# Editing an antibody against a DUF3027 family protein

Our starting design is an antibody Fv that sits across an acidic surface of a DUF3027 family protein. Every structure and binding outcome here is computed; none has been measured.

Target: MDEFDHVTRSEAELDSIHDRWIRDRNRGRDDQEDQESWVDEQCGGCRFWIPLAGRVGNDYGACSNARSPFDGRVRFEHDGCDVFVDAGRWVTPEDIA

Starting design: VH: EVQLVESGGGLVKPGGSLRLSCAASGFTISKFAMHWVRQTPEKRLEWVATILRTQGKQYFPDSVKGRFTISRDNAKNSLYLQMNSLRAEDTAVYYCARISSGPNSKLYQAFDVWGQGTTVTVSS VL: DIVMTQTPLSLSVTPGQPASISCKSSQRPRPDSYGSYLNWYLQKPGQSPQLLIYYASNRLSGVPDRFSGSGSGTDFTLKISRVEAEDVGVYYCMQRDYNRYTFGGGTKVEIK

Numbering is sequential along each chain. Antibody residues carry VH or VL; all others are the target's.

VH covers Glu36 through Glu41 and reaches Asp86, while VL gathers around Glu77, His78 and Trp90. This design is the current lead until a candidate outperforms it, and only then are edits carried forward.

## VL arginine 30 to leucine, aspartate 32 to serine

VL Arg30 pairs with Glu77, hydrogen-bonds to the Asn58 backbone and rests on Trp90. VL Asp32 sits near the similarly charged Glu77. Is binding preserved?

No, predicted binding is reduced. The leucine keeps only Trp90, and the serine grazes Asp59 and Glu77. Relieving repulsion apparently cannot repay the loss of arginine's polar contacts.

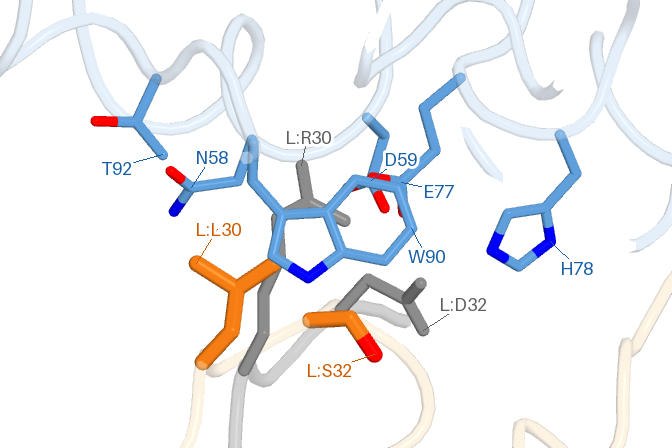
VL arginine 30 to leucine and aspartate 32 to serine, old side chains gray and new orange, with target Asn58, Glu77 and Trp90 blue. In every panel, a dashed line is a polar contact in that particular model; the discussion ignores those that don't recur across predictions.

## VH lysine 31 to leucine, lysine 57 to asparagine; VL arginine 30 to methionine, serine 33 to tyrosine

VH Lys31 brushes Ser37, VH Lys57 pairs with Asp86, VL Arg30 pairs with Glu77, and VL Ser33 hydrogen-bonds to Asp59. Does this candidate lose affinity?

Yes, predicted affinity falls. Its placement is uncertain, but removing positive charges probably suits this acidic surface poorly.

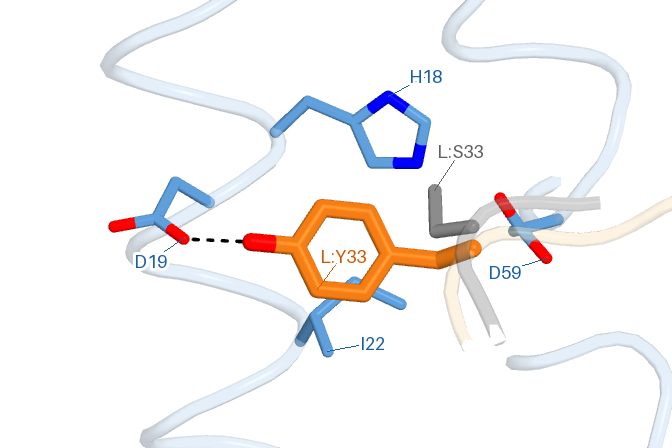
VL serine 33 to tyrosine, with His18, Asp19, Ile22 and Asp59.

## VH isoleucine 99 to leucine; VL tyrosine 98 to serine

VH Ile99 rests against Val39 and Asp40. VL Tyr98 spans Gly45, Asp86 and Gly88 through Trp90. Do the edits improve, impair or maintain binding?

They likely impair it. The leucine keeps the same partners. The serine retains an Asp86 hydrogen bond but loses Gly45 and Gly88, and VH Lys57 and VH Tyr59 lose their bonds to Asp86. Reduced coverage may be the cost.

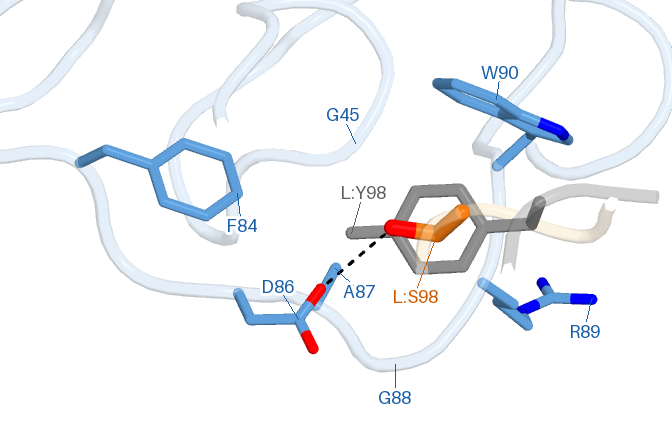
VL tyrosine 98 to serine, with Gly45, Asp86 and Trp90.

## VH alanine 33 to glycine; VL aspartate 97 to tyrosine

VH Ala33 lies against Asp40, while VL Asp97 hardly reaches Trp90. Is this candidate worse than the current lead?

Yes, it is predicted to be far worse, with no reliable placement. Glycine may remove support at Asp40, though neither edit is tested alone.

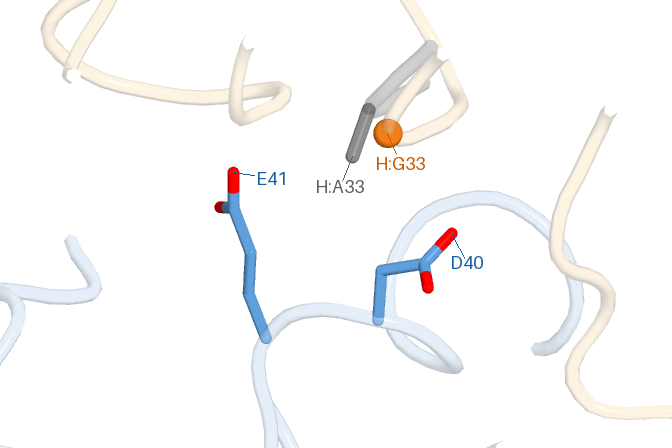
VH alanine 33 to glycine, overlaid on the earlier pose beside Asp40 and Glu41.

## VH alanine 33 to glycine, lysine 57 to glutamate, glutamine 109 to glutamate, alanine 110 to glycine

VH Ala33 meets Asp40, VH Lys57 pairs with Asp86, and VH Gln109 skims Val39, Gln42 and His78. VH Ala110 has no lasting contact. Is this an upgrade?

No, it is a predicted downgrade. The new contacts are uncertain, but the glutamates plausibly repel the target's acids.

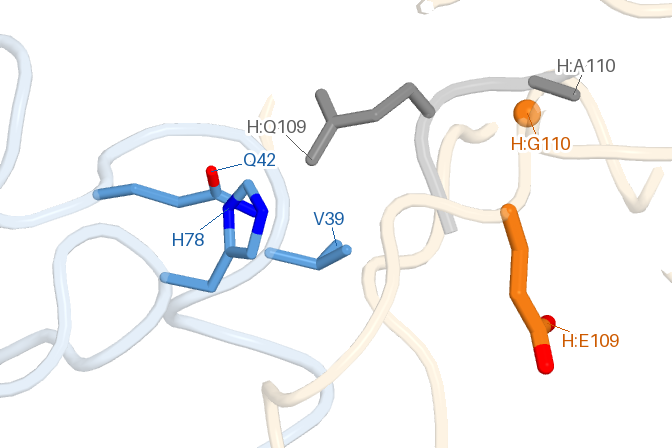
VH glutamine 109 to glutamate and alanine 110 to glycine, overlaid on the earlier pose beside Gln42 and His78.

## VH isoleucine 99 to leucine; VL arginine 30 to leucine, aspartate 32 to serine, aspartate 97 to tyrosine

VH Ile99 touches Val39 and Asp40, VL Arg30 and VL Asp32 face Glu77, and VL Asp97 grazes Trp90. Does binding hold up?

No, predicted binding drops sharply. Losing the Glu77 salt bridge may contribute, but without a dependable structure the size of the drop is unexplained.

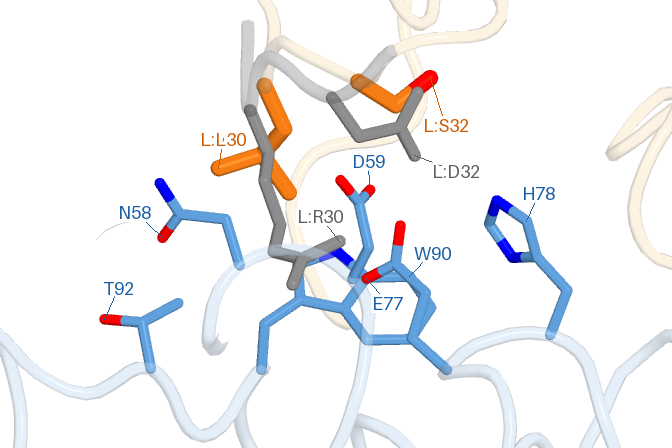
VL arginine 30 to leucine and aspartate 32 to serine, overlaid on the earlier pose beside Glu77 and Trp90.

## VH lysine 57 to glycine, isoleucine 99 to leucine, glutamine 109 to glutamate; VL arginine 96 to glycine

VH Lys57 pairs with Asp86, and VH Ile99 and VH Gln109 border Val39. VL Arg96 links the Asp40 backbone with Trp90. Is affinity lost?

Yes, the predicted loss is large, and no clear pose emerges. Again, a more negative binder may be the trouble.

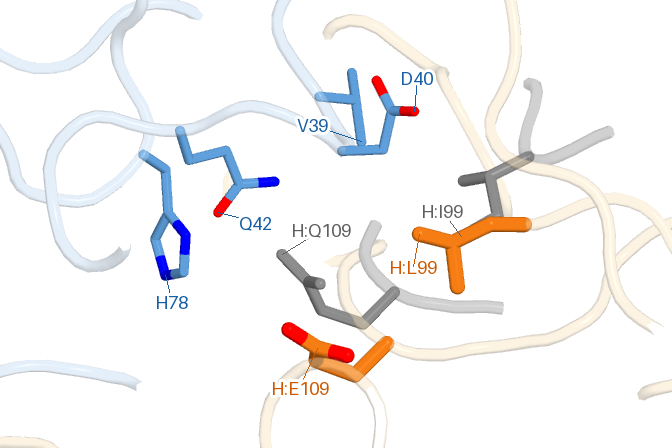
VH isoleucine 99 to leucine and glutamine 109 to glutamate, with Val39, Asp40 and His78.

## VH lysine 106 to isoleucine, leucine 107 to proline

VH Lys106 pairs with Asp79 and touches Phe76, but lies against positively charged Arg29. VH Leu107 just reaches His78. Should binding rise, fall or hold?

It likely rises, and this candidate becomes the current lead. The isoleucine settles on Phe76 and His78, the proline on Val39 and His78. Elsewhere, VL Tyr34 trades Ile22 for a hydrogen bond to His18. Nonpolar packing and relief from Arg29 seem to outweigh the lost salt bridge.

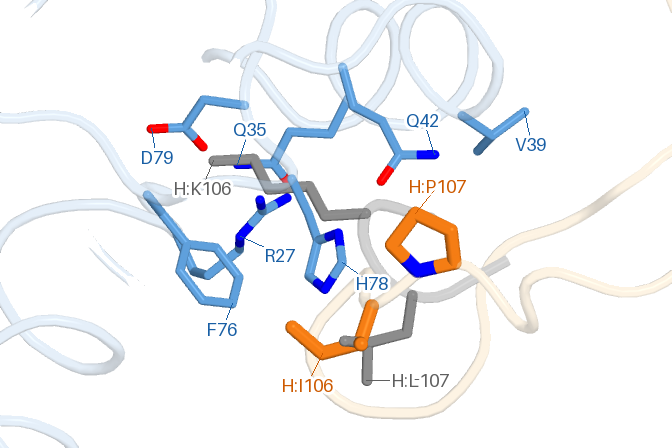
VH lysine 106 to isoleucine and leucine 107 to proline, with Val39, Phe76 and His78.

## VH phenylalanine 32 to asparagine, serine 100 to arginine; VL tyrosine 34 to glutamine, tyrosine 98 to leucine

VH Phe32 leans on Glu36, which VH Ser100 grazes. VL Tyr34 meets His18 and Phe76, and VL Tyr98 covers Gly45 and the Asp86 loop. Is this candidate a poorer binder?

Yes, it is predicted to be much poorer. It cannot be placed reliably, though stripping away aromatic rings probably sacrifices packing.

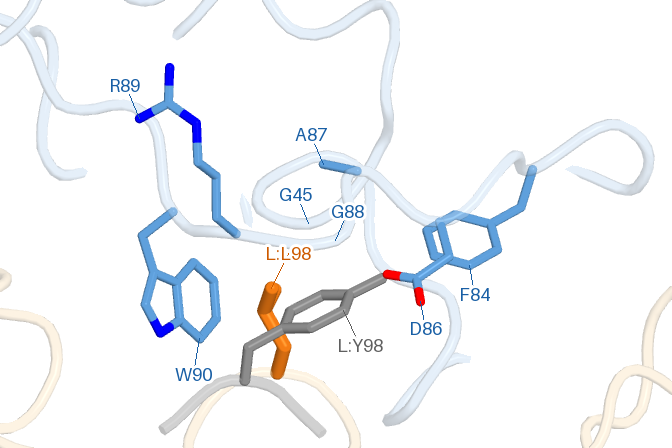
VL tyrosine 98 to leucine, with Gly45, Asp86 and Trp90.

## VH serine 101 to leucine, serine 105 to glycine

VH Ser101 skims Gln35, Glu36 and Val39, while VH Ser105 hydrogen-bonds to Arg27 and Gln35. Is this a step up?

No, it is a predicted sideways move, so the current lead stays. The leucine presses against Gln35 and Val39 while the glycine gives up the hydrogen bonds, perhaps an even trade.

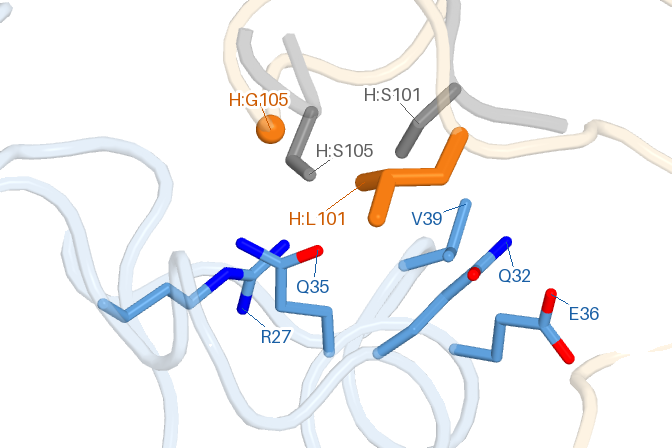
VH serine 101 to leucine and serine 105 to glycine, with Arg27, Gln35 and Val39.

## VH tyrosine 59 to threonine, serine 101 to lysine, proline 107 to tyrosine; VL arginine 96 to phenylalanine

VH Tyr59 hydrogen-bonds to Asp86, VH Ser101 brushes Glu36, VH Pro107 touches Val39 and His78, and VL Arg96 pairs with Asp40. Is binding preserved?

No, modelled binding weakens. The threonine and lysine find no steady partner, the tyrosine leaves His78 for Trp38, Val39 and Gln42, and the phenylalanine holds only Trp90. Abandoning bonds to Asp40 and Asp86 probably contributes.

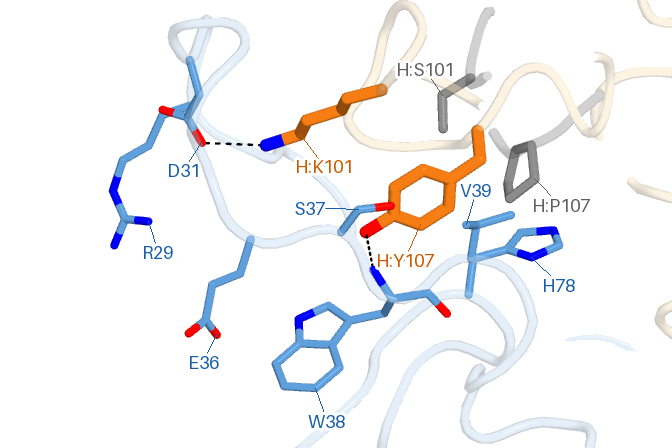
VH proline 107 to tyrosine and serine 101 to lysine, with Trp38, Val39 and His78.

## VH isoleucine 99 to asparagine; VL tyrosine 34 to valine

VH Ile99 rests on Val39, and VL Tyr34 on His18 and Phe76. Does this candidate lose affinity?

Yes, predicted affinity falls steeply, leaving no trustworthy pose. Polar asparagine may suit Val39 badly, and valine lacks tyrosine's reach and hydroxyl.

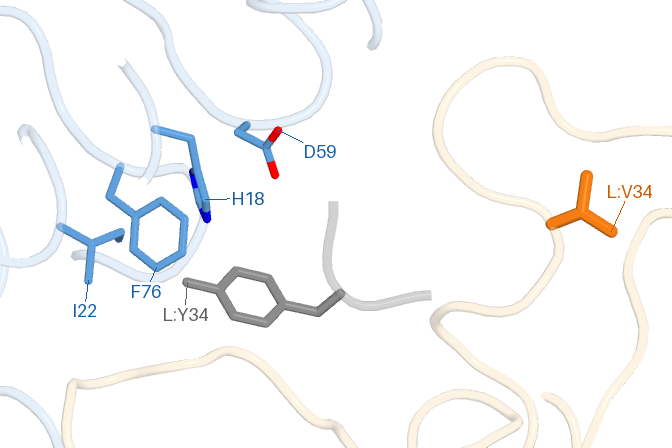
VL tyrosine 34 to valine, overlaid on the earlier pose beside His18 and Phe76.

## VH histidine 35 to alanine; VL tyrosine 55 to lysine, tyrosine 98 to phenylalanine, tyrosine 101 to tryptophan

VH His35 hydrogen-bonds to Asp40, and VL Tyr98 to Asp86 and the Gly45 backbone. VL Tyr55 grazes His78, and VL Tyr101 grazes Asp40. Is binding improved, impaired or maintained?

It is likely impaired severely. The geometry is unresolved, but the missing hydrogen-bond donors are plausible causes.

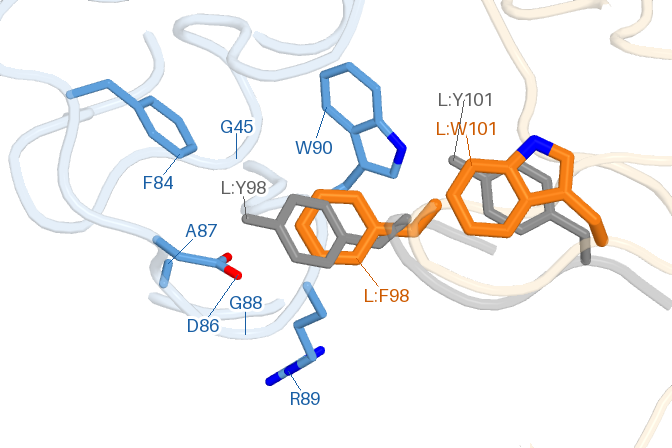
VL tyrosine 98 to phenylalanine and tyrosine 101 to tryptophan, with Gly45, Asp86 and Trp90.

## VL aspartate 97 to tyrosine, tyrosine 98 to serine

VL Asp97 scarcely meets Trp90, while VL Tyr98 spreads over Gly45 and the Asp86 loop. Is this candidate worse than the current lead?

No, it is predicted to be better and takes over. The new tyrosine lies on Arg89 and Trp90, and the serine hydrogen-bonds to Asp86 and the Gly88 and Arg89 backbone. VL Arg28 gains Thr92 and Glu94, although VH bonds to Asp86 lapse.

Both edits appear earlier in losing candidates. Together they may complement each other, one supplying a ring as the other makes room.

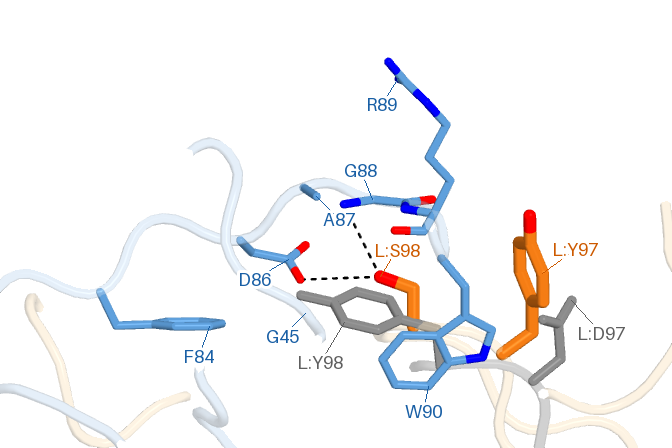
VL aspartate 97 to tyrosine and tyrosine 98 to serine, with Asp86, Arg89 and Trp90.

## VH arginine 53 to lysine, threonine 54 to asparagine, isoleucine 99 to tyrosine; VL arginine 30 to serine

VH Arg53 bonds to Ser37, Glu41 and Asp82, and VH Thr54 to Glu41. VH Ile99 touches Val39, and VL Arg30 pairs with Glu77. Is this an upgrade?

No, it is a large predicted downgrade with no settled pose. Disturbing the polar networks of both chains may be responsible.

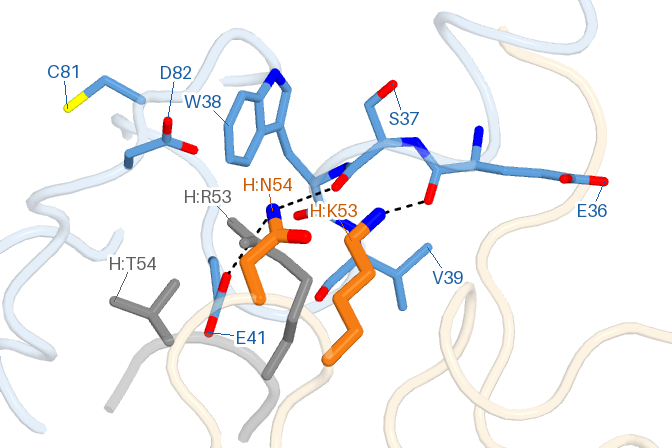
VH arginine 53 to lysine and threonine 54 to asparagine, with Ser37, Glu41 and Asp82.

## VH isoleucine 99 to leucine, serine 105 to glycine; VL serine 33 to tyrosine, asparagine 99 to glutamine

VH Ile99 touches Val39. Hydrogen bonds join VH Ser105 to Gln35, VL Ser33 to Asp59, and VL Asn99 to Asp86. Is binding preserved?

It is predicted to be preserved and improved, making this the current lead. The tyrosine covers His18, Asp19 and Ile22, bonding to Asp19 while its backbone still holds Asp59. The leucine meets Asp40, the glutamine bonds to that residue's backbone, and the glycine nearly releases Gln35. VH Tyr59 regains Asp86. Broader helix coverage may help, but no single edit can claim the gain.

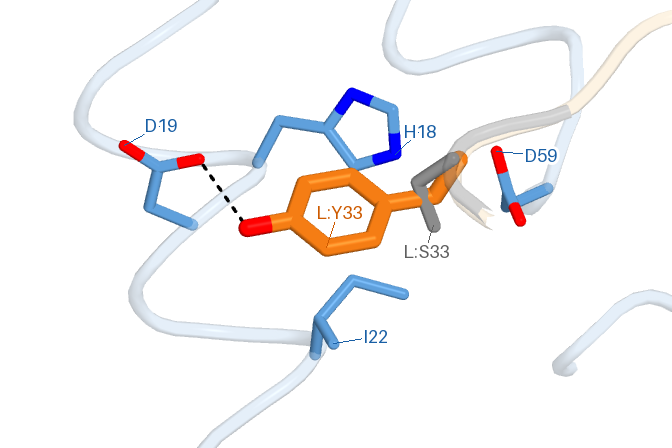
VL serine 33 to tyrosine, with His18, Asp19, Ile22 and Asp59.

## VH glycine 105 to tryptophan; VL arginine 30 to isoleucine

VH Gly105 skims Gln35. VL Arg30 engages Glu77, Trp90 and the Gly44 and Asn58 backbones. Is affinity lost?

Yes, computed affinity declines. The tryptophan reaches Arg29, Gln32 and Gln35, but the isoleucine keeps only Trp90, and VL Arg28 loses bonds to Thr92 and Asp95. Added packing apparently cannot replace those polar links.

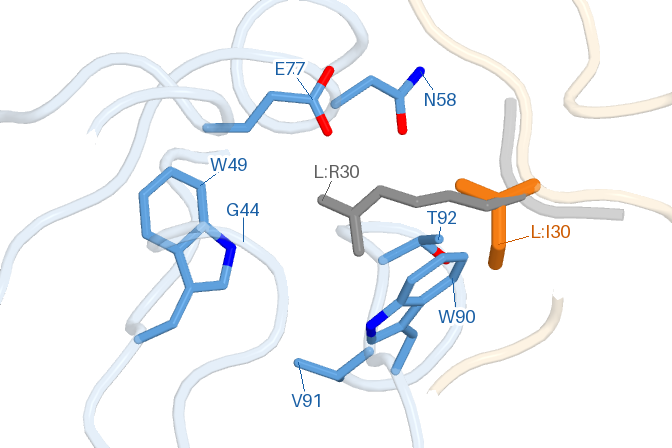
VL arginine 30 to isoleucine, with Gly44, Asn58, Glu77 and Trp90.

## VH leucine 52 to asparagine, proline 107 to serine; VL aspartate 32 to lysine, tyrosine 34 to leucine

VH Leu52 rests on Glu41, and VH Pro107 on Val39 and His78. VL Asp32 abuts acidic Asp59 and Glu77, while VL Tyr34 meets Ile22, Asn26 and Phe76. Should binding rise, fall or hold?

It likely falls a long way. No firm pose shows why, but lost packing may overwhelm any benefit from reversing the charge.

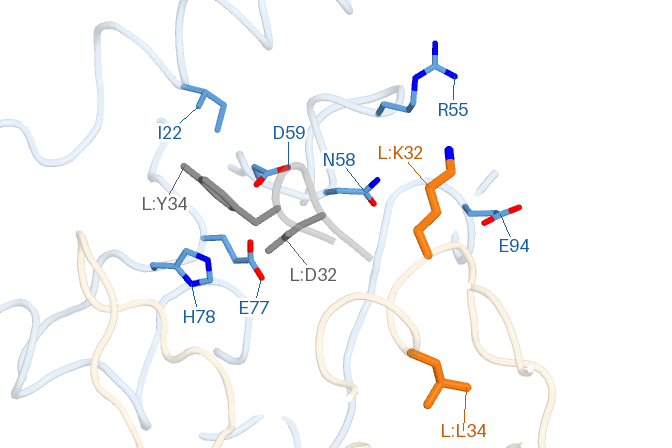
VL aspartate 32 to lysine and tyrosine 34 to leucine, overlaid on the earlier pose beside Ile22, Asp59 and Glu77.

## What does this target want?

The best design carries Leu99, Gly105, Ile106 and Pro107 in VH, and Tyr33, Tyr97, Ser98 and Gln99 in VL. It is predicted to bind far better than the start, with a confidently modelled interface.

Final design: VH: EVQLVESGGGLVKPGGSLRLSCAASGFTISKFAMHWVRQTPEKRLEWVATILRTQGKQYFPDSVKGRFTISRDNAKNSLYLQMNSLRAEDTAVYYCARLSSGPNGIPYQAFDVWGQGTTVTVSS VL: DIVMTQTPLSLSVTPGQPASISCKSSQRPRPDYYGSYLNWYLQKPGQSPQLLIYYASNRLSGVPDRFSGSGSGTDFTLKISRVEAEDVGVYYCMQRYSQRYTFGGGTKVEIK

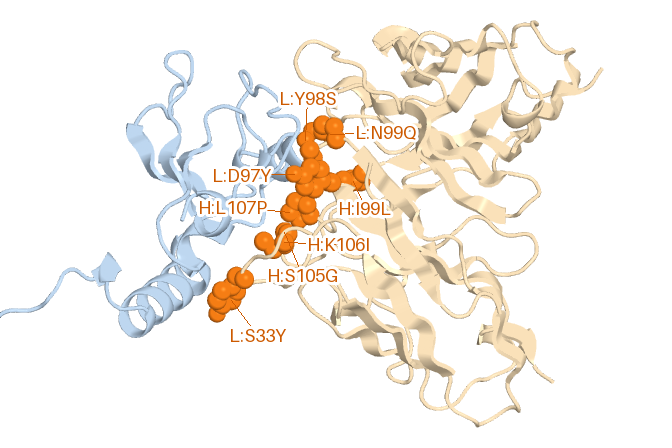
The final complex, target pale blue and binder pale orange, with side chains changed from the start as orange spheres.

The predictions favor positive charges and hydrogen-bond donors facing the target's acids and backbone: VH His35 and VL Arg96 at Asp40, VH Arg53 and VH Thr54 at Glu41, VH Tyr59 at Asp86, VL Arg28 at Glu94, and VL Arg30 at Glu77. Every candidate replacing VL Arg30 fares worse, though always alongside other edits.

They also favor nonpolar VH Ile106 and VH Pro107 against Val39, Phe76 and His78, tyrosines at VL 33 and 34 beside Ile22, and aromatic VL Tyr97 paired with small, polar VL Ser98 along the Trp90 loop.

They disfavor combinations that add negative charge, trade anchoring arginines for hydrophobic side chains, or remove a well-packed ring without supplying another nearby.